Q: The target is the co-chaperone DjlA N-terminal domain-containing protein from unclassified Betaproteobacteria.

Target sequence: MKNQLFRGRSPHKRATLSGRVSLYRIALCCRAAPGLGCGSRAKLVLLELESNPAVAEAWLNRSGTLLAVAGKITYPRSAFLQPLLDRHGLAGKAVRGEERARALEGFLSGAGWYRGTEVDRLSEKEAEIIAARLVRRLRARLPLCDEKVEALRSAFARVCAHELVQHPAKPEKARRERIACEILEAGRRHLDAKEMAVLQEVAAVGYRPLRGDE

Starting minibinder: SDADFPNESREEKIERLQRALVYREFILEEAQQREKAKGPEAARAFLREFGFPGDVEALKRKIASIRRRLAELQ

Computed backbone of the complex, before any changes:
């Protein structure tokens, strides 16, 4: 049921949508994983769109830079989509001309587009990136063996993914604070008190990339 | 409403209601957290921001209605 609810179309079946699709340039990129779309922010946008009777399907590309919205009868107009984007704090602009043709071709090819809760896969990838970053920073300061590094990476990825997937409506600051708390709790299962003090410092810096570091 | 979906199959209606439920359940979870942390006015403000008239209890009733309709179809 849950993995079938937002199942996407095969590429050849997407061709039936081409006349009913509006494409929008948007900024749903992940700050913690540049180049990757933000699954938690995108989830509510896509779910809200598909709750609307005029919308058949709503899709985000992998980088979070394009939104494809297929109407049930005809393509949705800008006037329909702009208020929704505004409510989510998103600047969006209809994609036209050659840019639209290229974006549509990419959408119809099928690779790298996510519908509804499929964006949870982007959140899971973000969580893996965050976890890898945190353990790398931790290992720069602590002599951790490969087995402990992998145990920590796995534990951190799990708690990050859970928060990103399960709480998409939470404000970003509150989400970051909760993830930091969960990281510390997960670390206590693997690290002694001195090591935990280092993890606390690493977590306090945050999990976004630093210049020249990522 | 059902009137917006002429010629919708039973399976299509089930999927539409399931999608509506998924969305509303995520909104309800956050509204409940805001109610607990900051009181009912904060929850109502959040719900209004997302286009939901009424309070947390009104959203709970809507969700229950969707679940009942799904049960009738399945």
């Amino acid at each position: 049921m849950k993995n079938q609810l937002f199942r996407g179309r095969s590429p050849h079946k997407r061709a039936t949508l081409s006349g009913r699709v509006s494409l929008y340039r948007i900024a749903l990129c992940c700050r913690a994983a540049p180049g990757l779309g933000c699954g938690s922010r995108a989830k509510l946008v896509l779910l809200e769109l598909e709750s609307n009777p005029a919308v058949a399907e709503a899709w985000l590309n992998r980088s979070g830079t394009l939104l494809a919205v297929a109407g049930k009868i005809t393509y949705p107009r800008s006037a329909f989509l702009q208020p929704l984007l505004d409510r989510h704090g998103l600047a969006g602009k209809a994609v036209r001309g050659e840019e639209r043709a290229r974006a549509l071709e990419g959408f119809l090819s099928g690779a790298g587009w996510y519908r509804g809760t499929e964006v949870d896969r982007l959140s899971e990838k973000e969580a893996e990136i965050i976890a890898a970053r945190l353990v790398r920073r931790l290992r720069a300061r602590l002599p951790l063996c490969d087995e402990k590094v992998e145990a920590l990476r796995s534990a951190f990825a799990r708690v990050c993914a859970h928060e990103l997937v399960q709480h998409p409506a939470k404000p970003e600051k509150a989400r970051r604070e909760r993830i930091a708390c969960e990281i510390l709790e997960a670390g206590r299962r693997h690290l002694d008190a001195k090591e935990m003090a280092v993890l606390q410092e690493v977590a306090a810096v945050g999990y976004r990339p630093l210049r020249g570091d990522e | 409403s059902d009137a917006d979906f002429p010629n919708e199959s039973r399976e299509e209606k089930i999927e539409r209601l399931q999608r509506a439920l998924v969305y509303r359940e995520f909104i309800l979870e956050e509204a409940q957290q805001r109610e607990k942390a900051k009181g009912p006015e904060a929850a109502r403000a959040f719900l209004r921001e997302f286009g939901f008239p009424g309070d947390v209890e009104a959203l709970k009733r809507k969700i229950a209605s969707i679940r009942r309709r799904l049960a009738e179809l399945q």

All structures and binding effects here are computed predictions, not measurements.

Imagine the binder with only F26I changed. How does its affinity compare?

A: Predicted affinity is much higher, making this the current lead. In the binder's first helix, F26 lies against the target's K43, L47 and P168. Isoleucine keeps K43 and P168, while binder R19 picks up L47. Some contacts elsewhere disappear, so the gain may reflect a better fit for a compact, branched side chain.

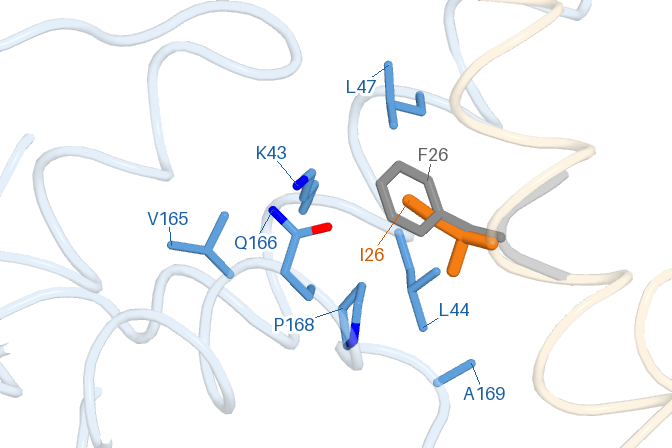
F26I near target K43, L47 and P168, with the old side chain gray, the new one orange and target residues blue. The close-ups each come from a single predicted structure, whose polar contacts are dashed; the discussion ignores those that don't recur across predictions.

Q: Which way does Y23I+R34M shift affinity?

A: Sharply downward, by prediction, so the current lead stays. Both edits are in the first helix. Isoleucine reaches target L44, L47 and E48 but lacks tyrosine's ring and its hydrogen bond to E48. Residue 34 only grazes target P171 either way. Position 23 is the likelier cause, though neither edit is isolated.

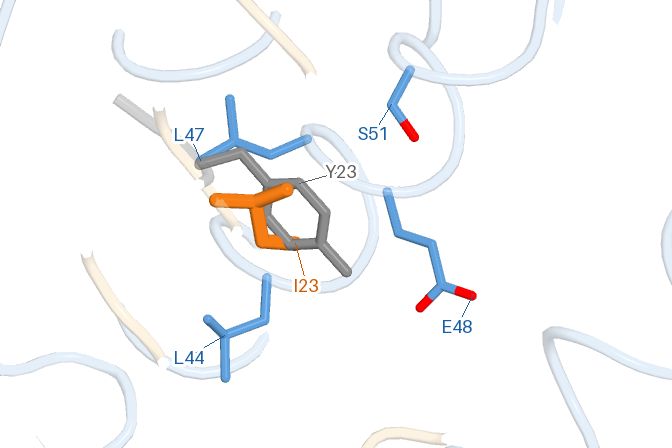
Y23I beside target L44, L47 and E48.

Q: Which binds more tightly, D4H+E12N or the current lead?

A: They look equivalent in the predictions, and neither edit is kept. Histidine gives up the contact that D4, in the binder's opening loop, makes with target P53, apparently at little cost. Residue 12, in the first helix, has no lasting target contact in either form.

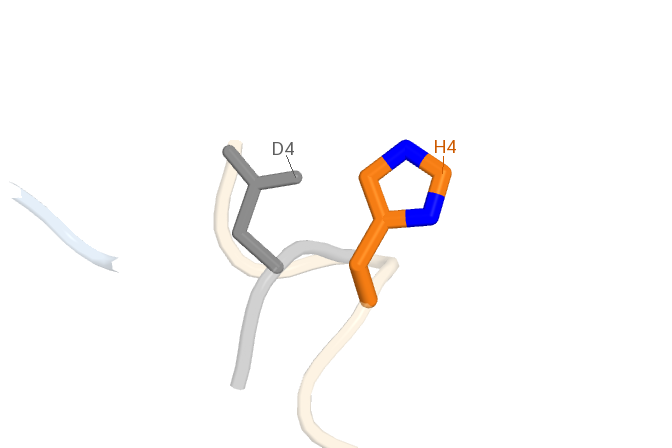
D4H with the old binder laid onto the new pose and no target residue close enough to draw.

Q: Does V22Q+E29A strengthen or weaken the complex?

A: It is predicted to strengthen it, and both first-helix edits are carried forward. Glutamine rests on target L47 as valine does, while alanine drops E29's hydrogen bond to target H167. Binder E30, R34 and F50 gain contacts with target K170, P171 and L44, respectively. The binder may settle better, but the credit cannot be divided.

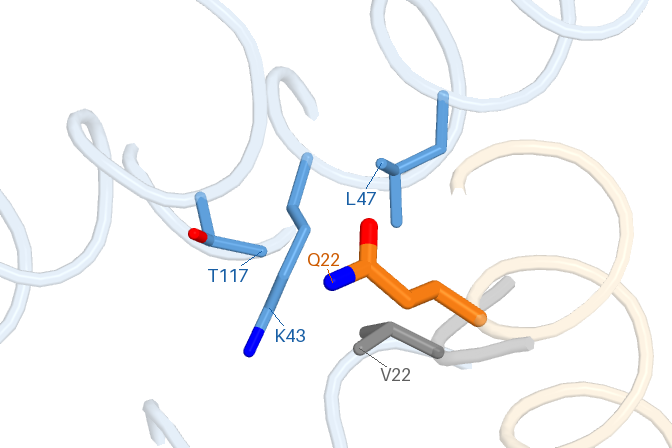
V22Q near target K43, L47 and T117.

Q: Is the effect of E30D+E49Y positive, negative or null?

A: Strongly negative in the model, so both are dropped. First-helix E30 lies along the target loop at A169 and K170. The shorter aspartate hydrogen-bonds to their backbone and to H167, but binder I26 loses target L44 and binder F50 loses target H88. Residue 49, in the second helix, hardly reaches target R87 either way. The new bonds may come at the expense of packing.

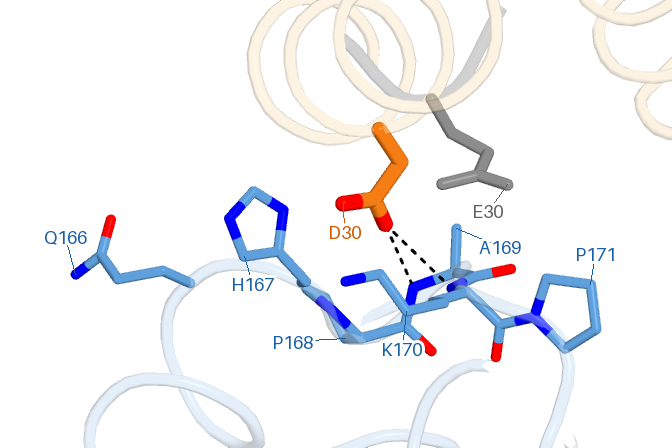
E30D beside target H167, A169 and K170.

Q: How would affinity compare with R16F+E30Y?

A: It is expected to be lower, and the current lead stands. In the first helix, phenylalanine keeps R16's contacts with target S51, N52 and P53 and removes a positive charge near target K72. Y30 extends to target P171. Both look helpful, yet I26 again loses L44 and F50 loses H88, which may outweigh them.

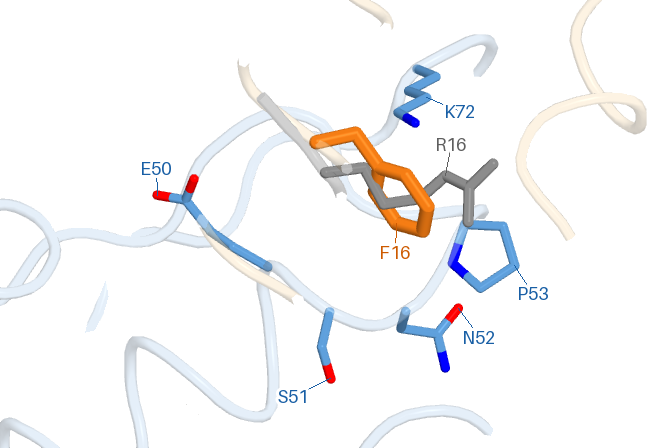
R16F near target S51, N52, P53 and K72.

Q: In which direction does R24E+F50E move affinity?

A: Predicted affinity falls steeply, so neither is kept. The variant has no reliable placement on the target. In the current lead, first-helix R24 only brushes target S51, whereas second-helix F50 covers target L44 and H88. Putting a charge against that leucine is plausibly the greater harm.

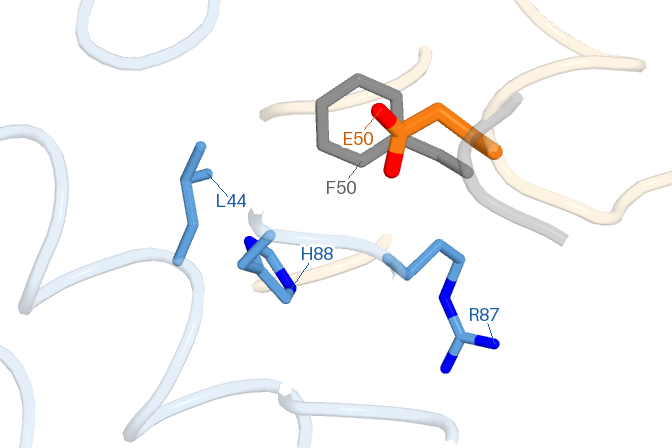
F50E laid onto the earlier design's pose, near target L44, R87 and H88.

Q: Which holds the target more tightly, I26F+F52Y or the current lead?

A: The current lead, by a wide predicted margin, and it stays. The variant's binding arrangement is too uncertain to read. I26 nestles against target K43, L44 and P168, while binder loop residue F52 has no steady contact. Reversing the helpful F26I is the natural suspect, although F52Y may contribute.

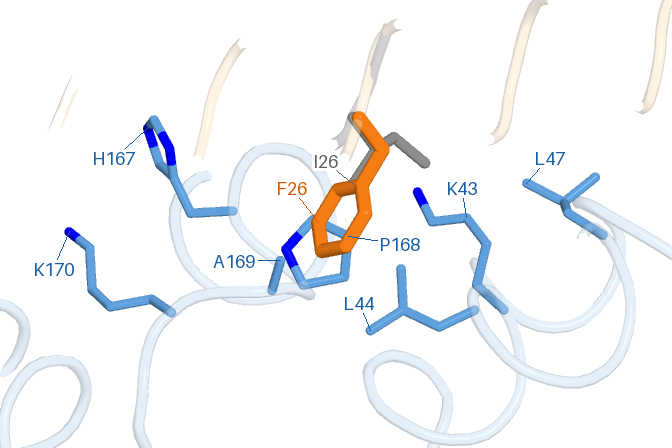
I26F laid onto the earlier design's pose, near target K43, L44 and P168.

Q: Does I26V strengthen or weaken binding?

A: It greatly weakens modelled binding and is discarded. Valine, a carbon shorter, keeps target P168 but loses K43 and L44. The salt bridge from binder E15 to target R115 also goes. This site seems selective about size, with valine too small and phenylalanine too bulky.

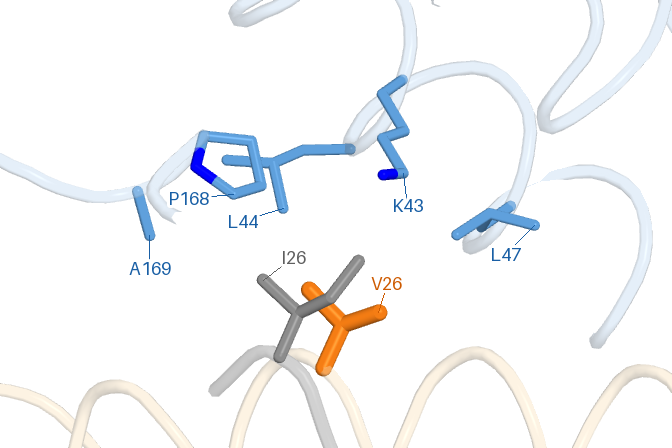
I26V near target K43, L44 and P168.

Q: Is E30F positive, negative or null for affinity?

A: Strongly negative as computed, so E30 stays. No dependable complex emerges, leaving no new contacts to interpret. Glutamate's flexible stem lies on target A169 and K170, and a wholly nonpolar ring may suit that loop poorly.

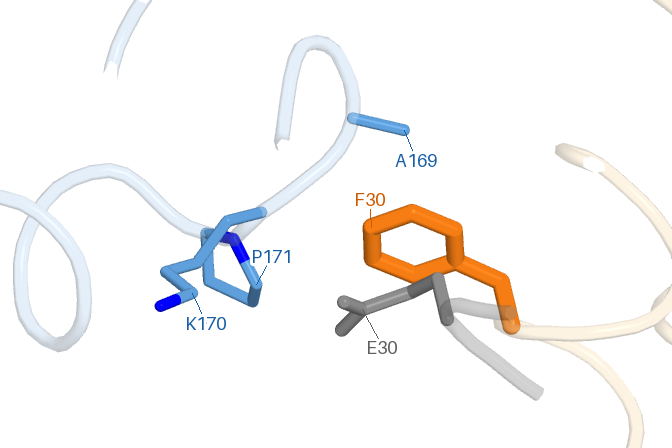
E30F near target A169, K170 and P171.

Q: Suppose the only change is E30W. How does affinity compare?

A: It is predicted to be far lower, and the edit is dropped. Again the binder's position is uncertain. Tryptophan's double ring may be too large for glutamate's place beside target A169 and K170.

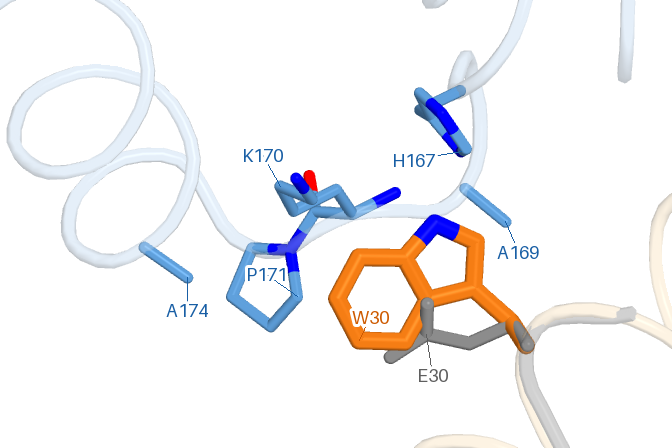
E30W near target A169, K170 and P171.

Q: Which way does F5N+E30Y shift affinity?

A: Neither way in the predictions, so the current lead remains. In the opening loop, asparagine trades F5's packing on target P53 and A54 for a hydrogen bond to the P53 backbone. Y30 keeps A169 and K170 and reaches P171, which binder R34 releases. Tyrosine's polar tip may make its ring tolerable, or F5N may offset a cost.

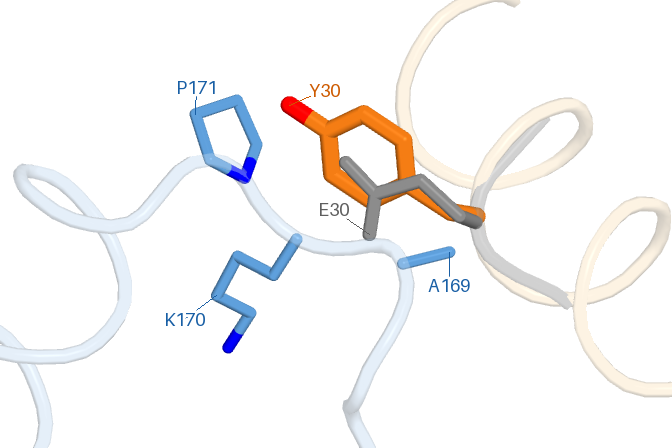
E30Y beside target A169, K170 and P171.

Q: Between N7F+Y23K and the current lead, which binds more tightly?

A: The current lead is expected to bind far more tightly and is retained. Lysine forms a salt bridge with target E48 but gives up tyrosine's contacts with L44 and L47. In the opening loop, F7 leans on target I73, which asparagine scarcely reaches. These gains apparently cannot replace the lost hydrophobic packing.

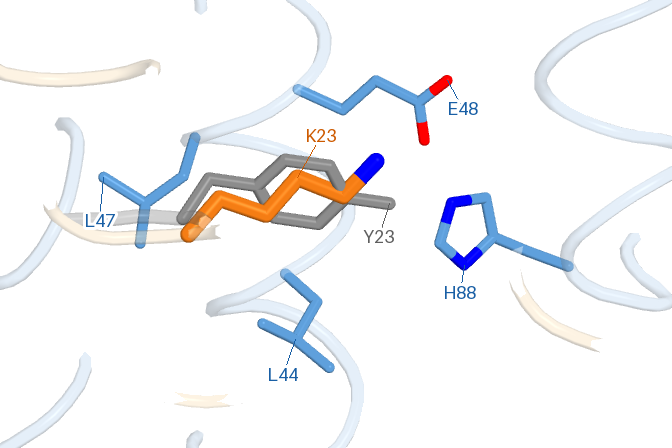
Y23K near target L44, L47 and E48.

Q: Does F5P+Y23F strengthen or weaken the complex?

A: It strengthens the predicted complex and becomes the current lead. F23 keeps target L44, L47 and E48 without tyrosine's hydrogen bond, suggesting that the ring matters more than the hydroxyl. Proline keeps target P53, loses A54 and may stiffen the binder's loop. Either edit could supply the gain.

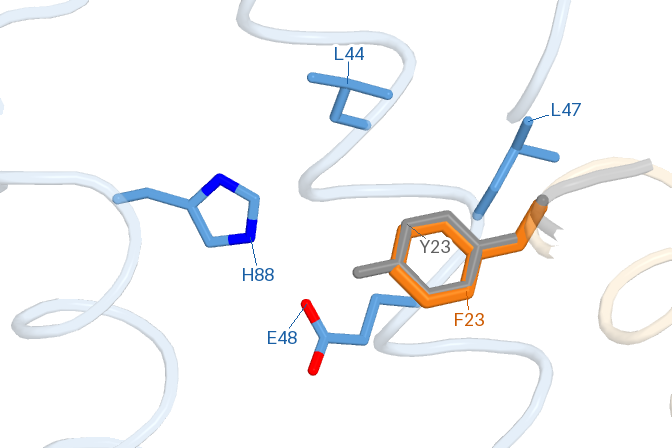
Y23F against target L44, L47 and E48.

Q: Is the effect of Q18N+F23Q positive, negative or null?

A: The computed effect is strongly negative, and neither is kept. Glutamine at 23 touches target L47 and E48 but loses L44, and the binder shifts position. Residue 18, in the first helix, has no steady contact before or after, which points toward the missing ring.

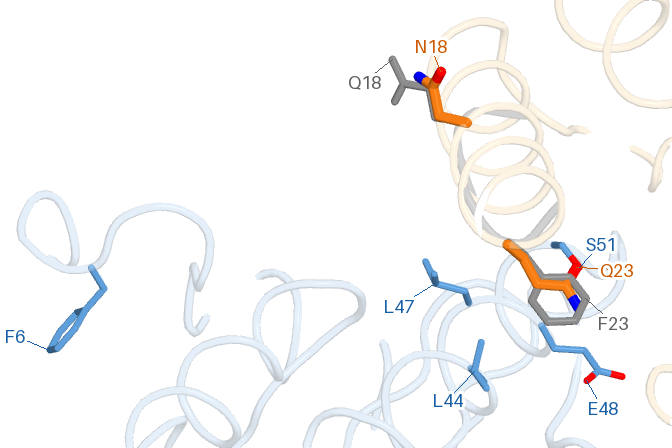
F23Q and Q18N, with target F6, L44, L47 and E48.

Q: How would a binder differing only by E30V compare?

A: Its predicted affinity is much lower, so the current lead holds. Valine touches target A169 but no longer K170, and binder I26 loses target K43. Valine is probably too short, and it also favors helices less than glutamate does.

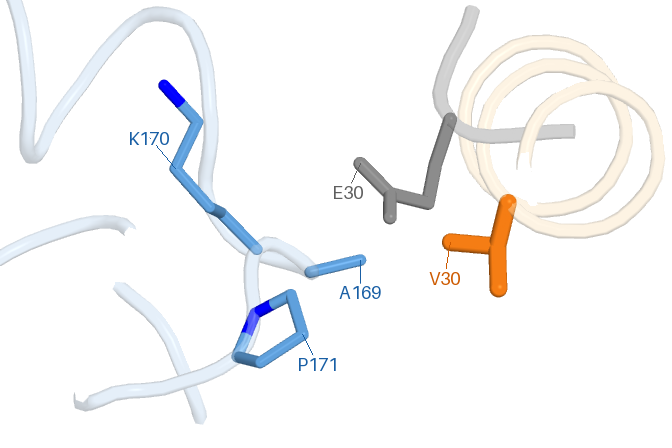
E30V near target A169, K170 and P171.

Q: In which direction does E30D alone move affinity?

A: Far downward in the model, so it is not adopted. Aspartate keeps the negative charge, yet it too touches A169 and loses K170. Charge alone is evidently insufficient, and reach seems to matter.

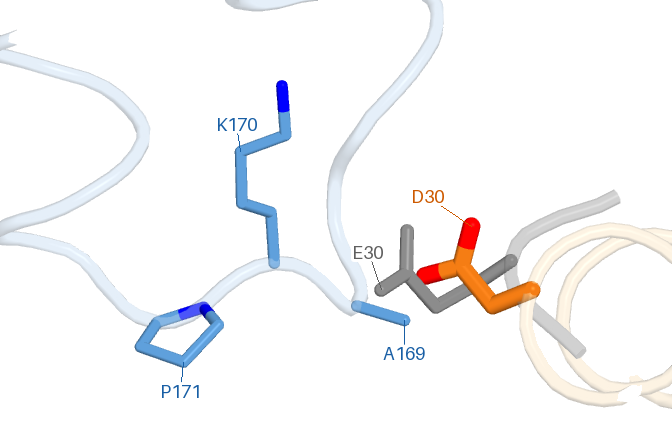
E30D near target A169, K170 and P171.

Q: Which design comes out best overall?

A: The one carrying F5P+V22Q+Y23F+F26I+E29A. It is predicted to bind far better than the start, with a confidently modelled interface.

Final sequence: SDADPPNESREEKIERLQRALQFREIILAEAQQREKAKGPEAARAFLREFGFPGDVEALKRKIASIRRRLAELQ

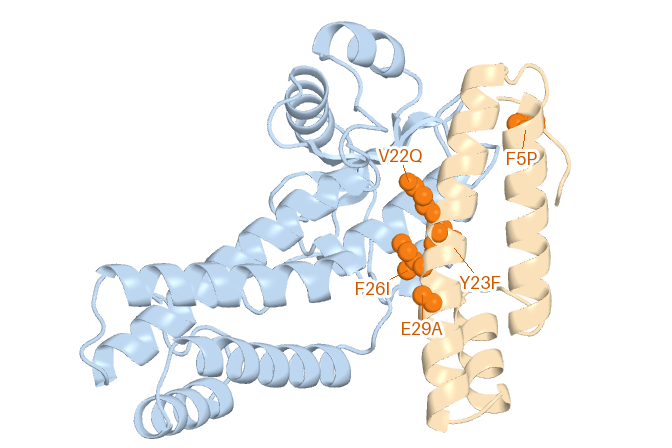
The whole final complex, with the target pale blue, the binder pale orange and side chains that differ from the start as orange spheres.

Q: What does this target want from a binder?

A: The predictions favor a helix laid across the target's L44 and L47, with carefully sized side chains. At binder position 23 they favor an aromatic ring, which need not hydrogen-bond. At 26 they favor isoleucine against target K43, L44 and P168. At 30 they favor glutamate, long enough to span target A169 and K170, with tyrosine tolerated in one pairing. From the second helix, F50 covers target L44 and H88.

Around this core, binder P5 rests on target P53 and Q22 on L47. Binder E8, E15 and R19 form salt bridges with target K72, R115 and E50, respectively, though their individual value is untested.

The predictions disfavor valine or phenylalanine at 26, and aspartate, valine, phenylalanine or tryptophan at 30. Paired edits also warn against removing the ring at 23 or putting a charge at 50. Above all, they discourage trading the packing around target L44 for extra hydrogen bonds or salt bridges.